Client: My target is a bacterial DUF4258 domain-containing protein. What is the binding site like for my nanobody?

Target: MPGEATADDVEIIRKRVRQEQFLLSKHATKRMDLRARTLADIRQVILSGEVVREYPDEKPYPEYLFLGYPRGRNDPCYVVVASNDETIIVTVHDYDPEVYEPDHRTRRRTQ

Starting nanobody: QVQLQESGGGLVQAGGSLRLSCAASGNTSGIFLMGWYRQAPGKEREFVAAISRYGSAVYADSVKGRFTISRDNAKNTVYLQMNSLKPEDTAVYYCASVYGDYWGQGTQVTVSS

Modelled complex:
């Protein structure tokens, strides 16, 4: 059943993050250091944020883009999570107004 | 640091089989998914297969049903059994830590018609 497993998959990701059962890629670590993001910020984005994109055909694992606000509404933070048998934080980035509309969610069509 | 060493490449006729091996050494504690990518001349590197620490495997559509990835955790070694090989499978095959920074040097697989 396409689409049905998506909500369950996100809850699996959140359960694993609550239980500290996830892996942080070297790329994500470098991005966190560059952007002064803590692991607590990343966890908050995944646990309290929303999934604004899903990439079910991404290989090797499906990917999910979480959006959250670790330090308030002026601090949008995006976390890319790959998840199947394991949950991996792949990368982190900030809001880019050349990529997203001011709602922080809608990608600009001029891309 | 982690070192990845591929072996098992070579020349084989279409319809034949090869088994690639990837031995991992060093501090492997941060390695989650291991897998294979391949690159044919003039093409971008593409995903082939990956296997988790728990043995769960995923495959590119182009190889599903013909290739099988497995691992032996006691030997820190990942295998790619390639059956029903086609000339289109000709490429340099790279072992990699998937979502990580470690890559092997590659092993050539050539499938003649």
């Amino acid at each position: 059943m396409p689409g049905e497993a998506t909500a369950d998959d996100v809850e699996i990701i959140r359960k694993r993050v609550r239980q500290e059962q996830f892996l942080l890629s070297k790329h994500a670590t470098k991005r966190m250091d560059l952007r002064a993001r803590t692991l607590a910020d990343i966890r908050q984005v995944i646990l309290s944020g929303e999934v604004v994109r899903e990439y079910p055909d991404e290989k090797p694992y499906p990917e999910y883009l979480f959006l959250g606000y670790p330090r308030g509404r002026n601090d949008p933070c995006y976390v890319v999570v790959a998840s199947n048998d394991e949950t991996i934080i792949v990368t982190v980035h900030d809001y880019d107004p050349e990529v997203y509309e001011p709602d922080h969610r809608t990608r600009r069509r001029t891309q | 640091q982690v070192q990845l060493q591929e072996s098992g490449g070579g020349l084989v006729q279409a319809g034949g089989s090869l088994r690639l091996s990837c031995a991992a050494s060093g501090n492997t504690s941060g390695i989650f998914l291991m897998g294979w990518y391949r690159q044919a001349p003039g093409k971008e590197r593409e995903f082939v297969a990956a296997i988790s620490r728990y043995g769960s495997a995923v495959y590119a559509d182009s190889v599903k049903g013909r290739f099988t990835i497995s691992r032996d955790n006691a030997k820190n070694t990942v295998y790619l059994q390639m059956n029903s090989l086609k000339p289109e499978d000709t490429a340099v095959y790279y072992c990699a830590s998937v979502y990580g920074d470690y890559w092997g040097q590659g092993t050539q697989v050539t499938v003649s018609s």

Consultant: It is mostly loops: target residues Leu23 to Ser25, Lys59 to Tyr61 and Asn84 to Glu86. Lys26 and His27 are helical, and strands supply Glu63, Ala82, Ile88 and Val90. Numbering runs sequentially along each chain, with no antibody scheme. Every structure and outcome here is a computed prediction, not a laboratory measurement.

Client: Is binding lost with methionine in place of the binder's Tyr99?

Consultant: Yes, predicted binding declines sharply. This CDR3 tyrosine lies against the target's Pro60, Tyr61, Ala82, Ile88 and Val90 and hydrogen-bonds to the Tyr61 backbone. The mutant cannot be placed reliably, perhaps because methionine has neither the ring nor the hydroxyl.

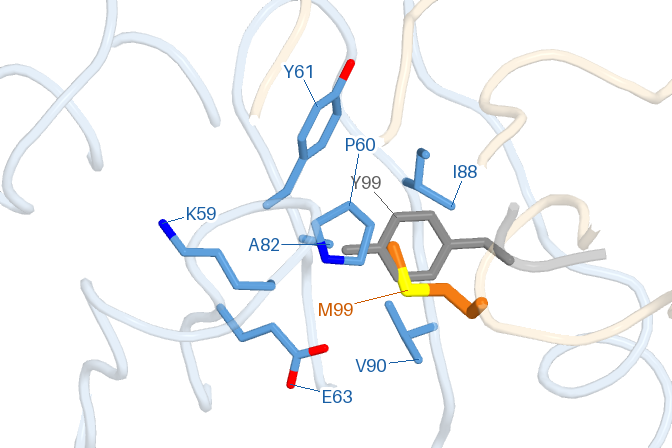
Methionine in place of Tyr99, with the old side chain gray, the new one orange and target residues, including Pro60, Tyr61 and Ile88, blue. These views use one predicted model apiece and draw its polar contacts as dashes; only those that persist from model to model count as bonds in the text.

Client: Would ordering aspartate in place of Ser56 and lysine in place of Tyr102 give me a better binder?

Consultant: No, a much worse one is predicted, with no dependable binding position. Ser56 in CDR2 rests on the target's Asp85, and Tyr102 in CDR3 grazes its Lys26. Each replacement could bring like charges together, so either may be responsible.

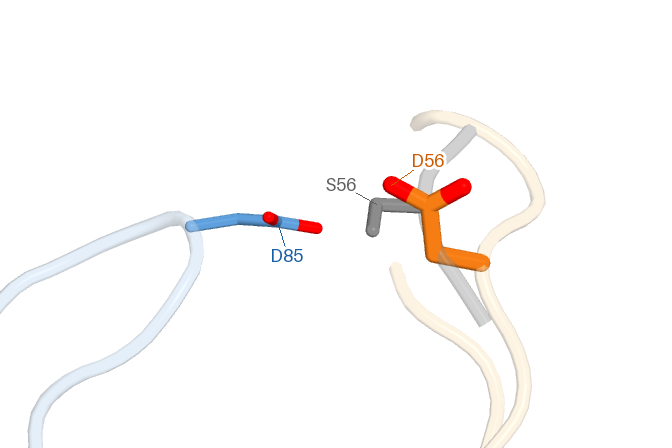
Aspartate in place of Ser56, beside target Asp85.

Client: Do threonines in place of Val98 and Tyr99 weaken the interaction?

Consultant: Yes, the modelled interaction weakens greatly, and its geometry becomes uncertain. Both original CDR3 residues contact the target's Pro60. Threonine seems too short to fill the tyrosine's space, though the two effects cannot be separated.

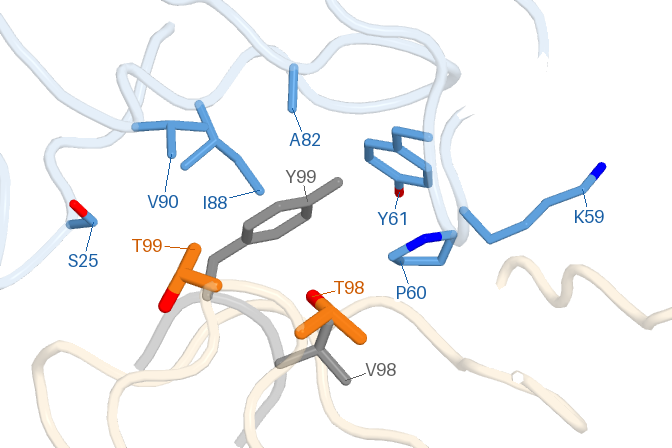
Threonines in place of Val98 and Tyr99, near target Pro60, Tyr61 and Val90.

Client: Is the mutant with tyrosine in place of Leu33 and arginine in place of Val58 worse than the running best?

Consultant: Yes, it is predicted to be far worse. Leu33 in CDR1 meets the target's Pro60 and Tyr61, and Val58 in CDR2 meets that same proline. Larger, more polar side chains may crowd this patch, but no trustworthy arrangement emerges to show it.

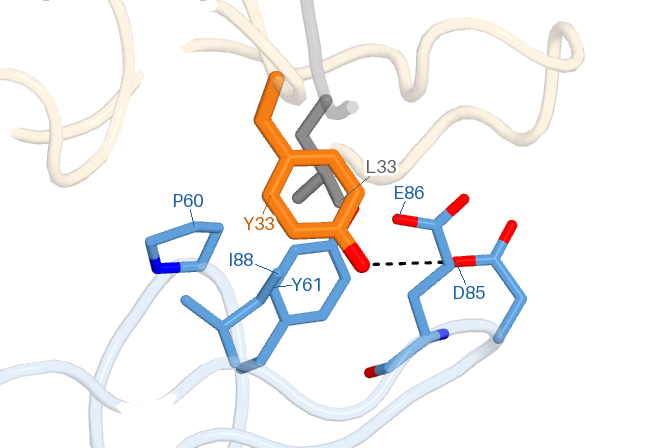
Tyrosine in place of Leu33, near target Pro60, Tyr61 and Ile88.

Client: What's the likely effect of phenylalanine in place of Tyr102?

Consultant: Likely no real change in predicted binding. Either ring only brushes the target's Lys26, so the hydroxyl appears dispensable here. The starting design remains the running best.

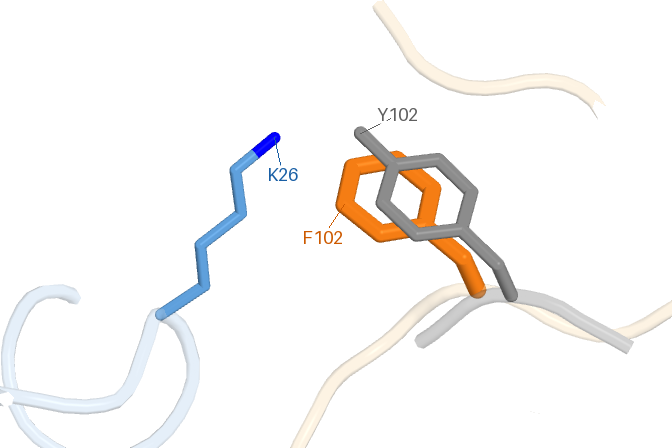
Phenylalanine in place of Tyr102, beside target Lys26.

Client: Is threonine in place of Ser52, with leucine in place of Tyr99, a gain or a loss?

Consultant: Seemingly a large loss, with no convincing complex predicted. Ser52 in CDR2 hydrogen-bonds to the target's Asp85, and an added methyl might disturb that. Leucine, though hydrophobic, lacks the tyrosine's ring and hydroxyl. Either replacement could hurt.

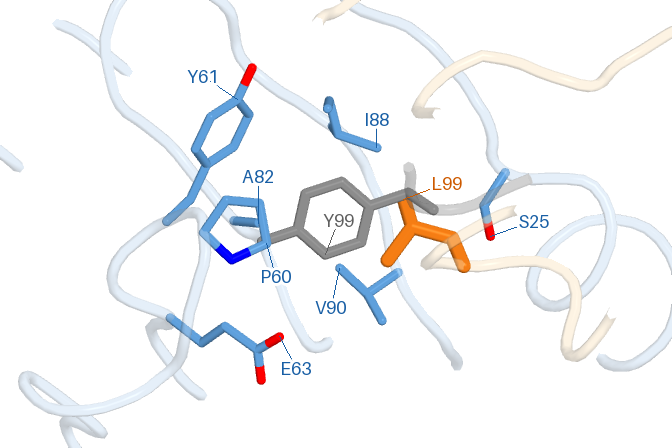
Leucine in place of Tyr99, among target Pro60, Tyr61, Ile88 and Val90.

Client: Is binding lost with arginine in place of Tyr54?

Consultant: No, predicted binding improves. The CDR2 tyrosine simply leans on the target's Glu86, whereas arginine forms salt bridges with Asp85 and Glu86 and hydrogen-bonds to the Asp85 backbone. Matching this acidic loop apparently outweighs the nearness of the target's positive Arg16. The binder's Val58 also reaches target Tyr61. This mutant becomes the running best.

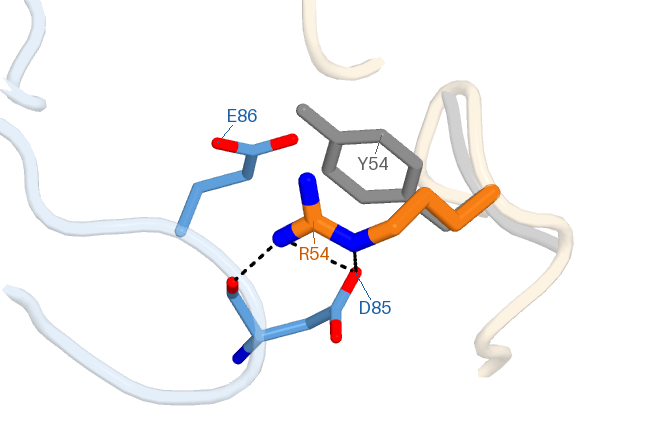
Arginine in place of Tyr54, beside target Asp85 and Glu86.

Client: Would ordering glycine in place of Val98 give me a better binder than I have now?

Consultant: No, an equivalent one is expected. Valine's contact with target Pro60 gives way to a glancing touch on Ser25. Other shifts may balance out: the binder's Phe32 gains target Ile88 and its Leu33 gains Pro60, while its Val58 and Tyr99 lose packing against Tyr61. The running best keeps valine.

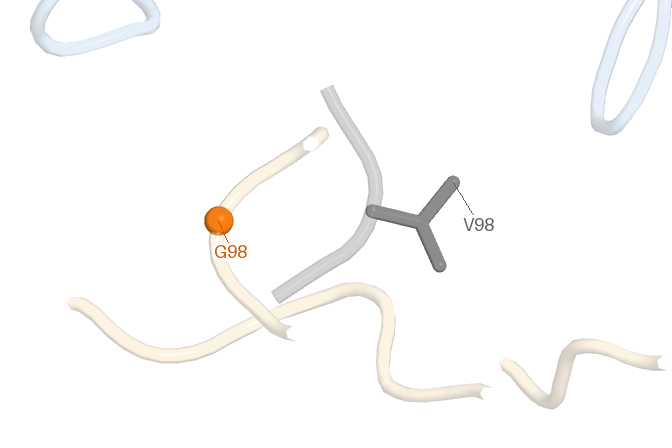
Glycine in place of Val98, with the old binder laid onto the new pose.

Client: Do asparagine in place of Arg53 and arginine in place of Ser56 weaken the interaction?

Consultant: Yes, the computed interaction weakens. Before and after, CDR2 position 53 skims the target's Glu86 and position 56 rests on its Asp85, with no salt bridge from the new arginine. The contacts do not explain the loss.

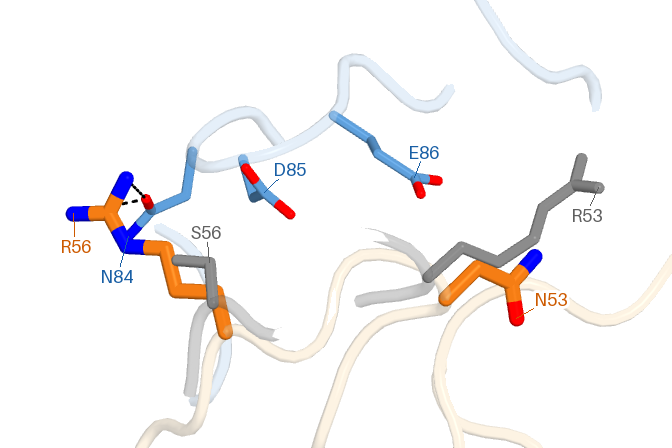
Asparagine in place of Arg53 and arginine in place of Ser56, near target Asn84, Asp85 and Glu86.

Client: Is the mutant with asparagine in place of Ser56 and lysine in place of Val58 worse than the running best?

Consultant: Yes, it is predicted to be worse. Asparagine adds a hydrogen bond to the target's Asp85, while lysine keeps valine's contact with Pro60 but loses Tyr61. A charged side chain may suit that nonpolar patch poorly, although neither replacement is seen alone.

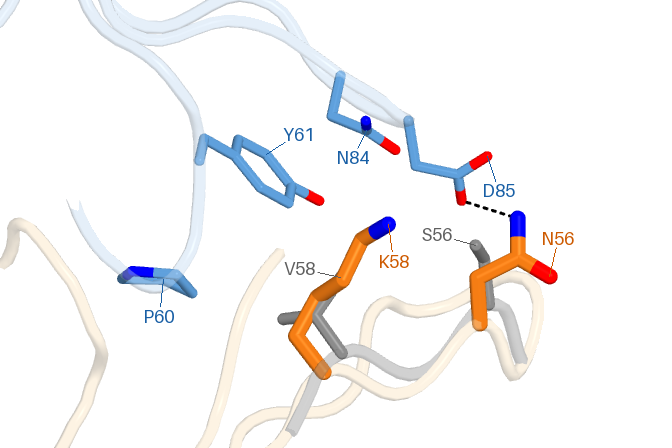
Asparagine in place of Ser56 and lysine in place of Val58, near target Pro60, Tyr61 and Asp85.

Client: What's the likely effect of methionine in place of Phe32?

Consultant: Likely little change in modelled binding. This CDR1 position keeps its contact with the target's Leu23 and loses Glu86, suggesting that a flexible hydrophobic chain can stand in for the ring. The running best is unchanged.

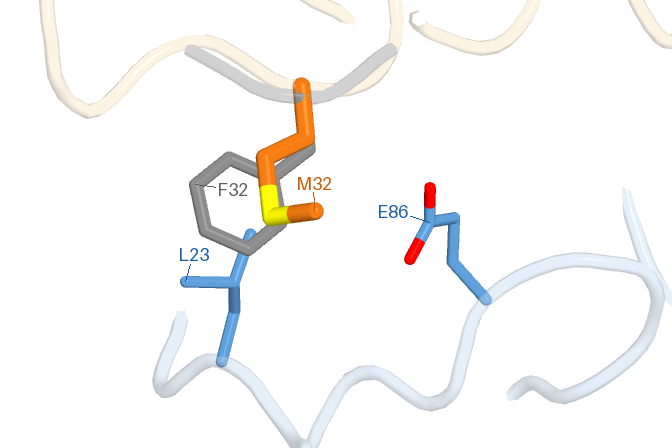
Methionine in place of Phe32, near target Leu23 and Glu86.

Client: In your view, is tyrosine in place of Gly30, with glycine in place of Val98, a gain or a loss?

Consultant: Seemingly a gain in predicted binding, and both carry forward. Neither residue at CDR1 position 30 holds a steady target contact, and Gly98 again trades target Pro60 for a light touch on Ser25. The binder's Phe32, Leu33 and Ser52 pick up target Ile88, Pro60 and Glu86, respectively. Since Gly98 alone is neutral, Tyr30 or the pairing probably helps, perhaps by shaping the loops.

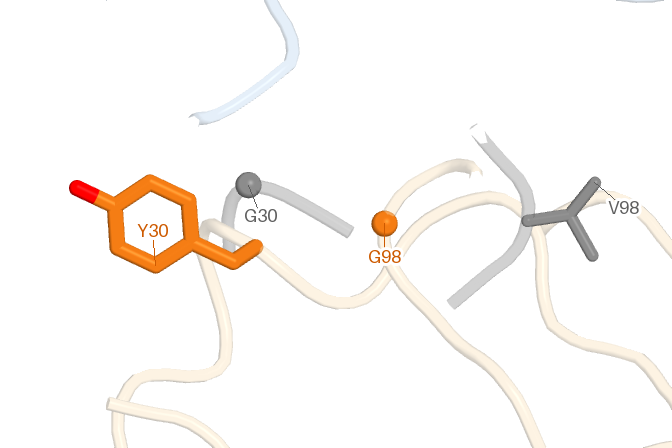
Tyrosine in place of Gly30 and glycine in place of Val98, with the old binder laid onto the new pose.

Client: Is binding lost with glutamate in place of Phe32 and methionine in place of Leu33?

Consultant: Yes, predicted binding declines steeply. Glutamate still lies against the target's Leu23 and Ile88, where a charge is probably costly. Methionine keeps target Pro60 and Tyr61 but loses Ile88, and the binder's Ser52 lets go of Asp85 and Glu86. The blame could be shared.

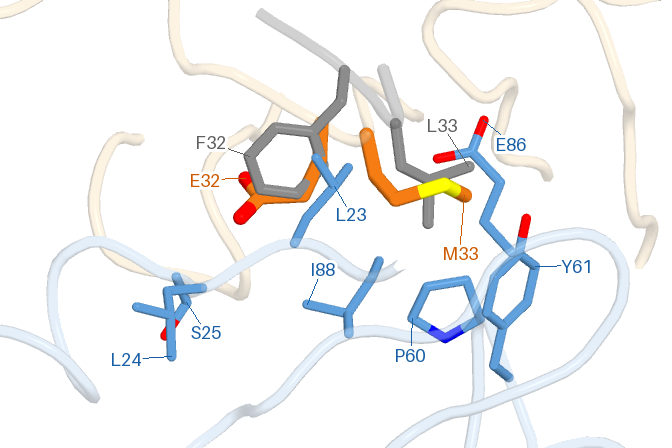
Glutamate in place of Phe32 and methionine in place of Leu33, near target Leu23, Pro60, Tyr61 and Ile88.

Client: Would ordering tryptophan in place of Phe32 and tyrosine in place of Arg53 give me a better binder?

Consultant: Yes, a better one is predicted, and it becomes the running best. Tryptophan covers the target's Leu23 and Ile88 and extends to Ser25. Tyr53 gives up arginine's Leu23 contact and Glu86 salt bridge, but the binder's Arg54 now pairs with that glutamate. Binder Val58 and Tyr102 also settle against target Tyr61 and Lys26, respectively. The broader ring may help, but the credit belongs to the pair.

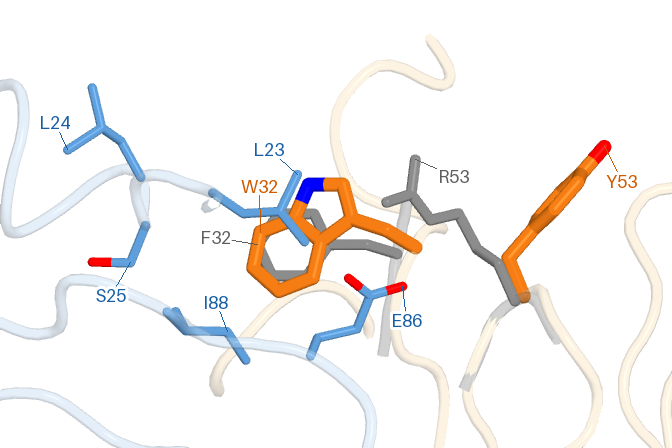
Tryptophan in place of Phe32 and tyrosine in place of Arg53, near target Leu23, Ser25, Glu86 and Ile88.

Client: Do glycine in place of Ser52 and glutamate in place of Arg54 weaken the interaction?

Consultant: Yes, the modelled interaction is far weaker. Serine's hydrogen bond to the target's Asp85 disappears, as do arginine's salt bridges. Glutamate finds no lasting contact, plausibly because the acidic loop repels it. A new hydrogen bond from binder Ser56 to Asp85 does not make up the difference.

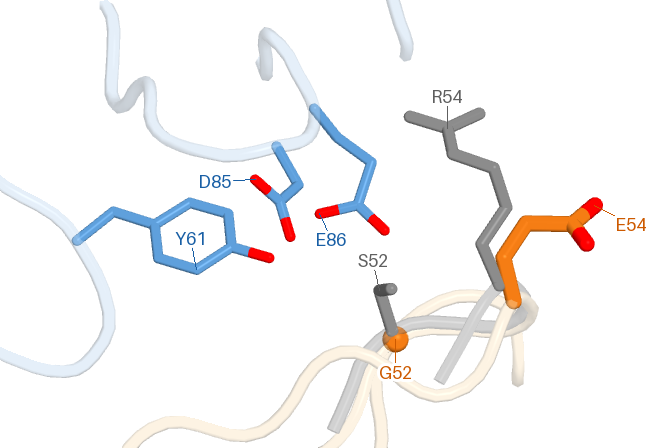
Glycine in place of Ser52 and glutamate in place of Arg54, near target Tyr61, Asp85 and Glu86.

Client: Is the mutant with tyrosine in place of Ser52 and lysine in place of Arg54 worse than the running best?

Consultant: Yes, it is predicted to be far worse, and its placement is unreliable. Tyrosine may be too bulky where serine meets the target's Asp85. Lysine keeps the charge but may not reproduce arginine's hydrogen bonding to that loop.

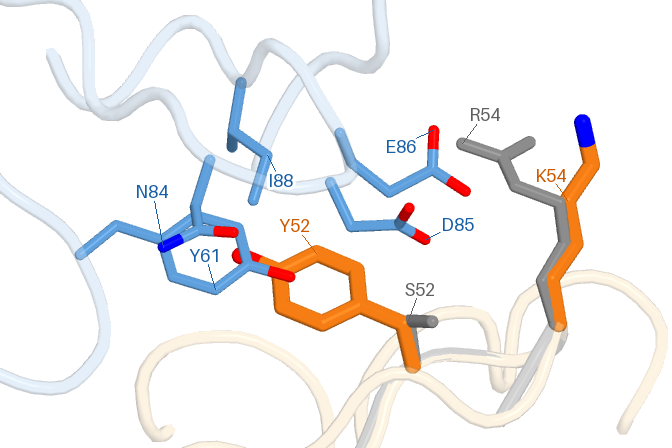
Tyrosine in place of Ser52 and lysine in place of Arg54, laid onto the earlier design's pose near target Tyr61, Asp85 and Glu86.

Client: Which design is best overall?

Consultant: The one with Tyr30, Trp32, Tyr53, Arg54 and Gly98. It is predicted to bind far better than the start, with a confidently modelled interface.

Final nanobody: QVQLQESGGGLVQAGGSLRLSCAASGNTSYIWLMGWYRQAPGKEREFVAAISYRGSAVYADSVKGRFTISRDNAKNTVYLQMNSLKPEDTAVYYCASGYGDYWGQGTQVTVSS

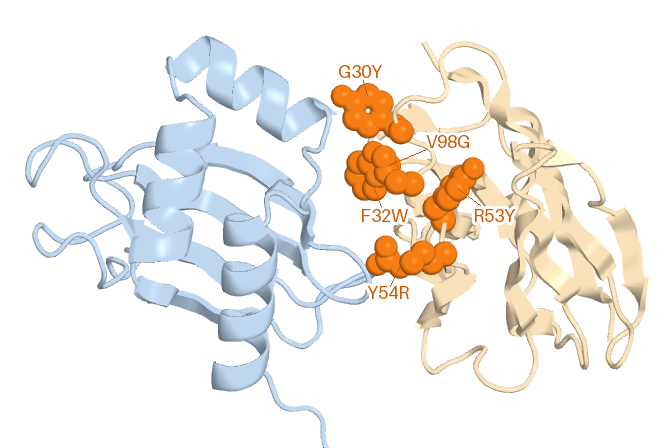
The final complex, with the target pale blue, the binder pale orange and side chains that differ from the start as orange spheres.

Client: What does this target want from a binder?

Consultant: The predictions favor tyrosine at binder position 99, set against the target's Pro60, Tyr61, Ala82, Ile88 and Val90 and, in the final model, hydrogen-bonded to Glu63 and the Tyr61 backbone. Opposite the target's acidic Asp85 and Glu86, they favor arginine at 54, flanked by small serines at 52 and 56. Position 32 suits a large hydrophobic side chain over target Leu23, while the binder's nonpolar Leu33, Phe47 and Val58 surround Pro60. In the final model, binder Tyr30, Asp101 and Tyr102 also engage target Lys26.

The predictions argue against replacing Tyr99. More tentatively, since the evidence comes from paired replacements, they disfavor acidic side chains facing the acidic loop, charges at 32 or 58, and extra bulk at 33 or 52.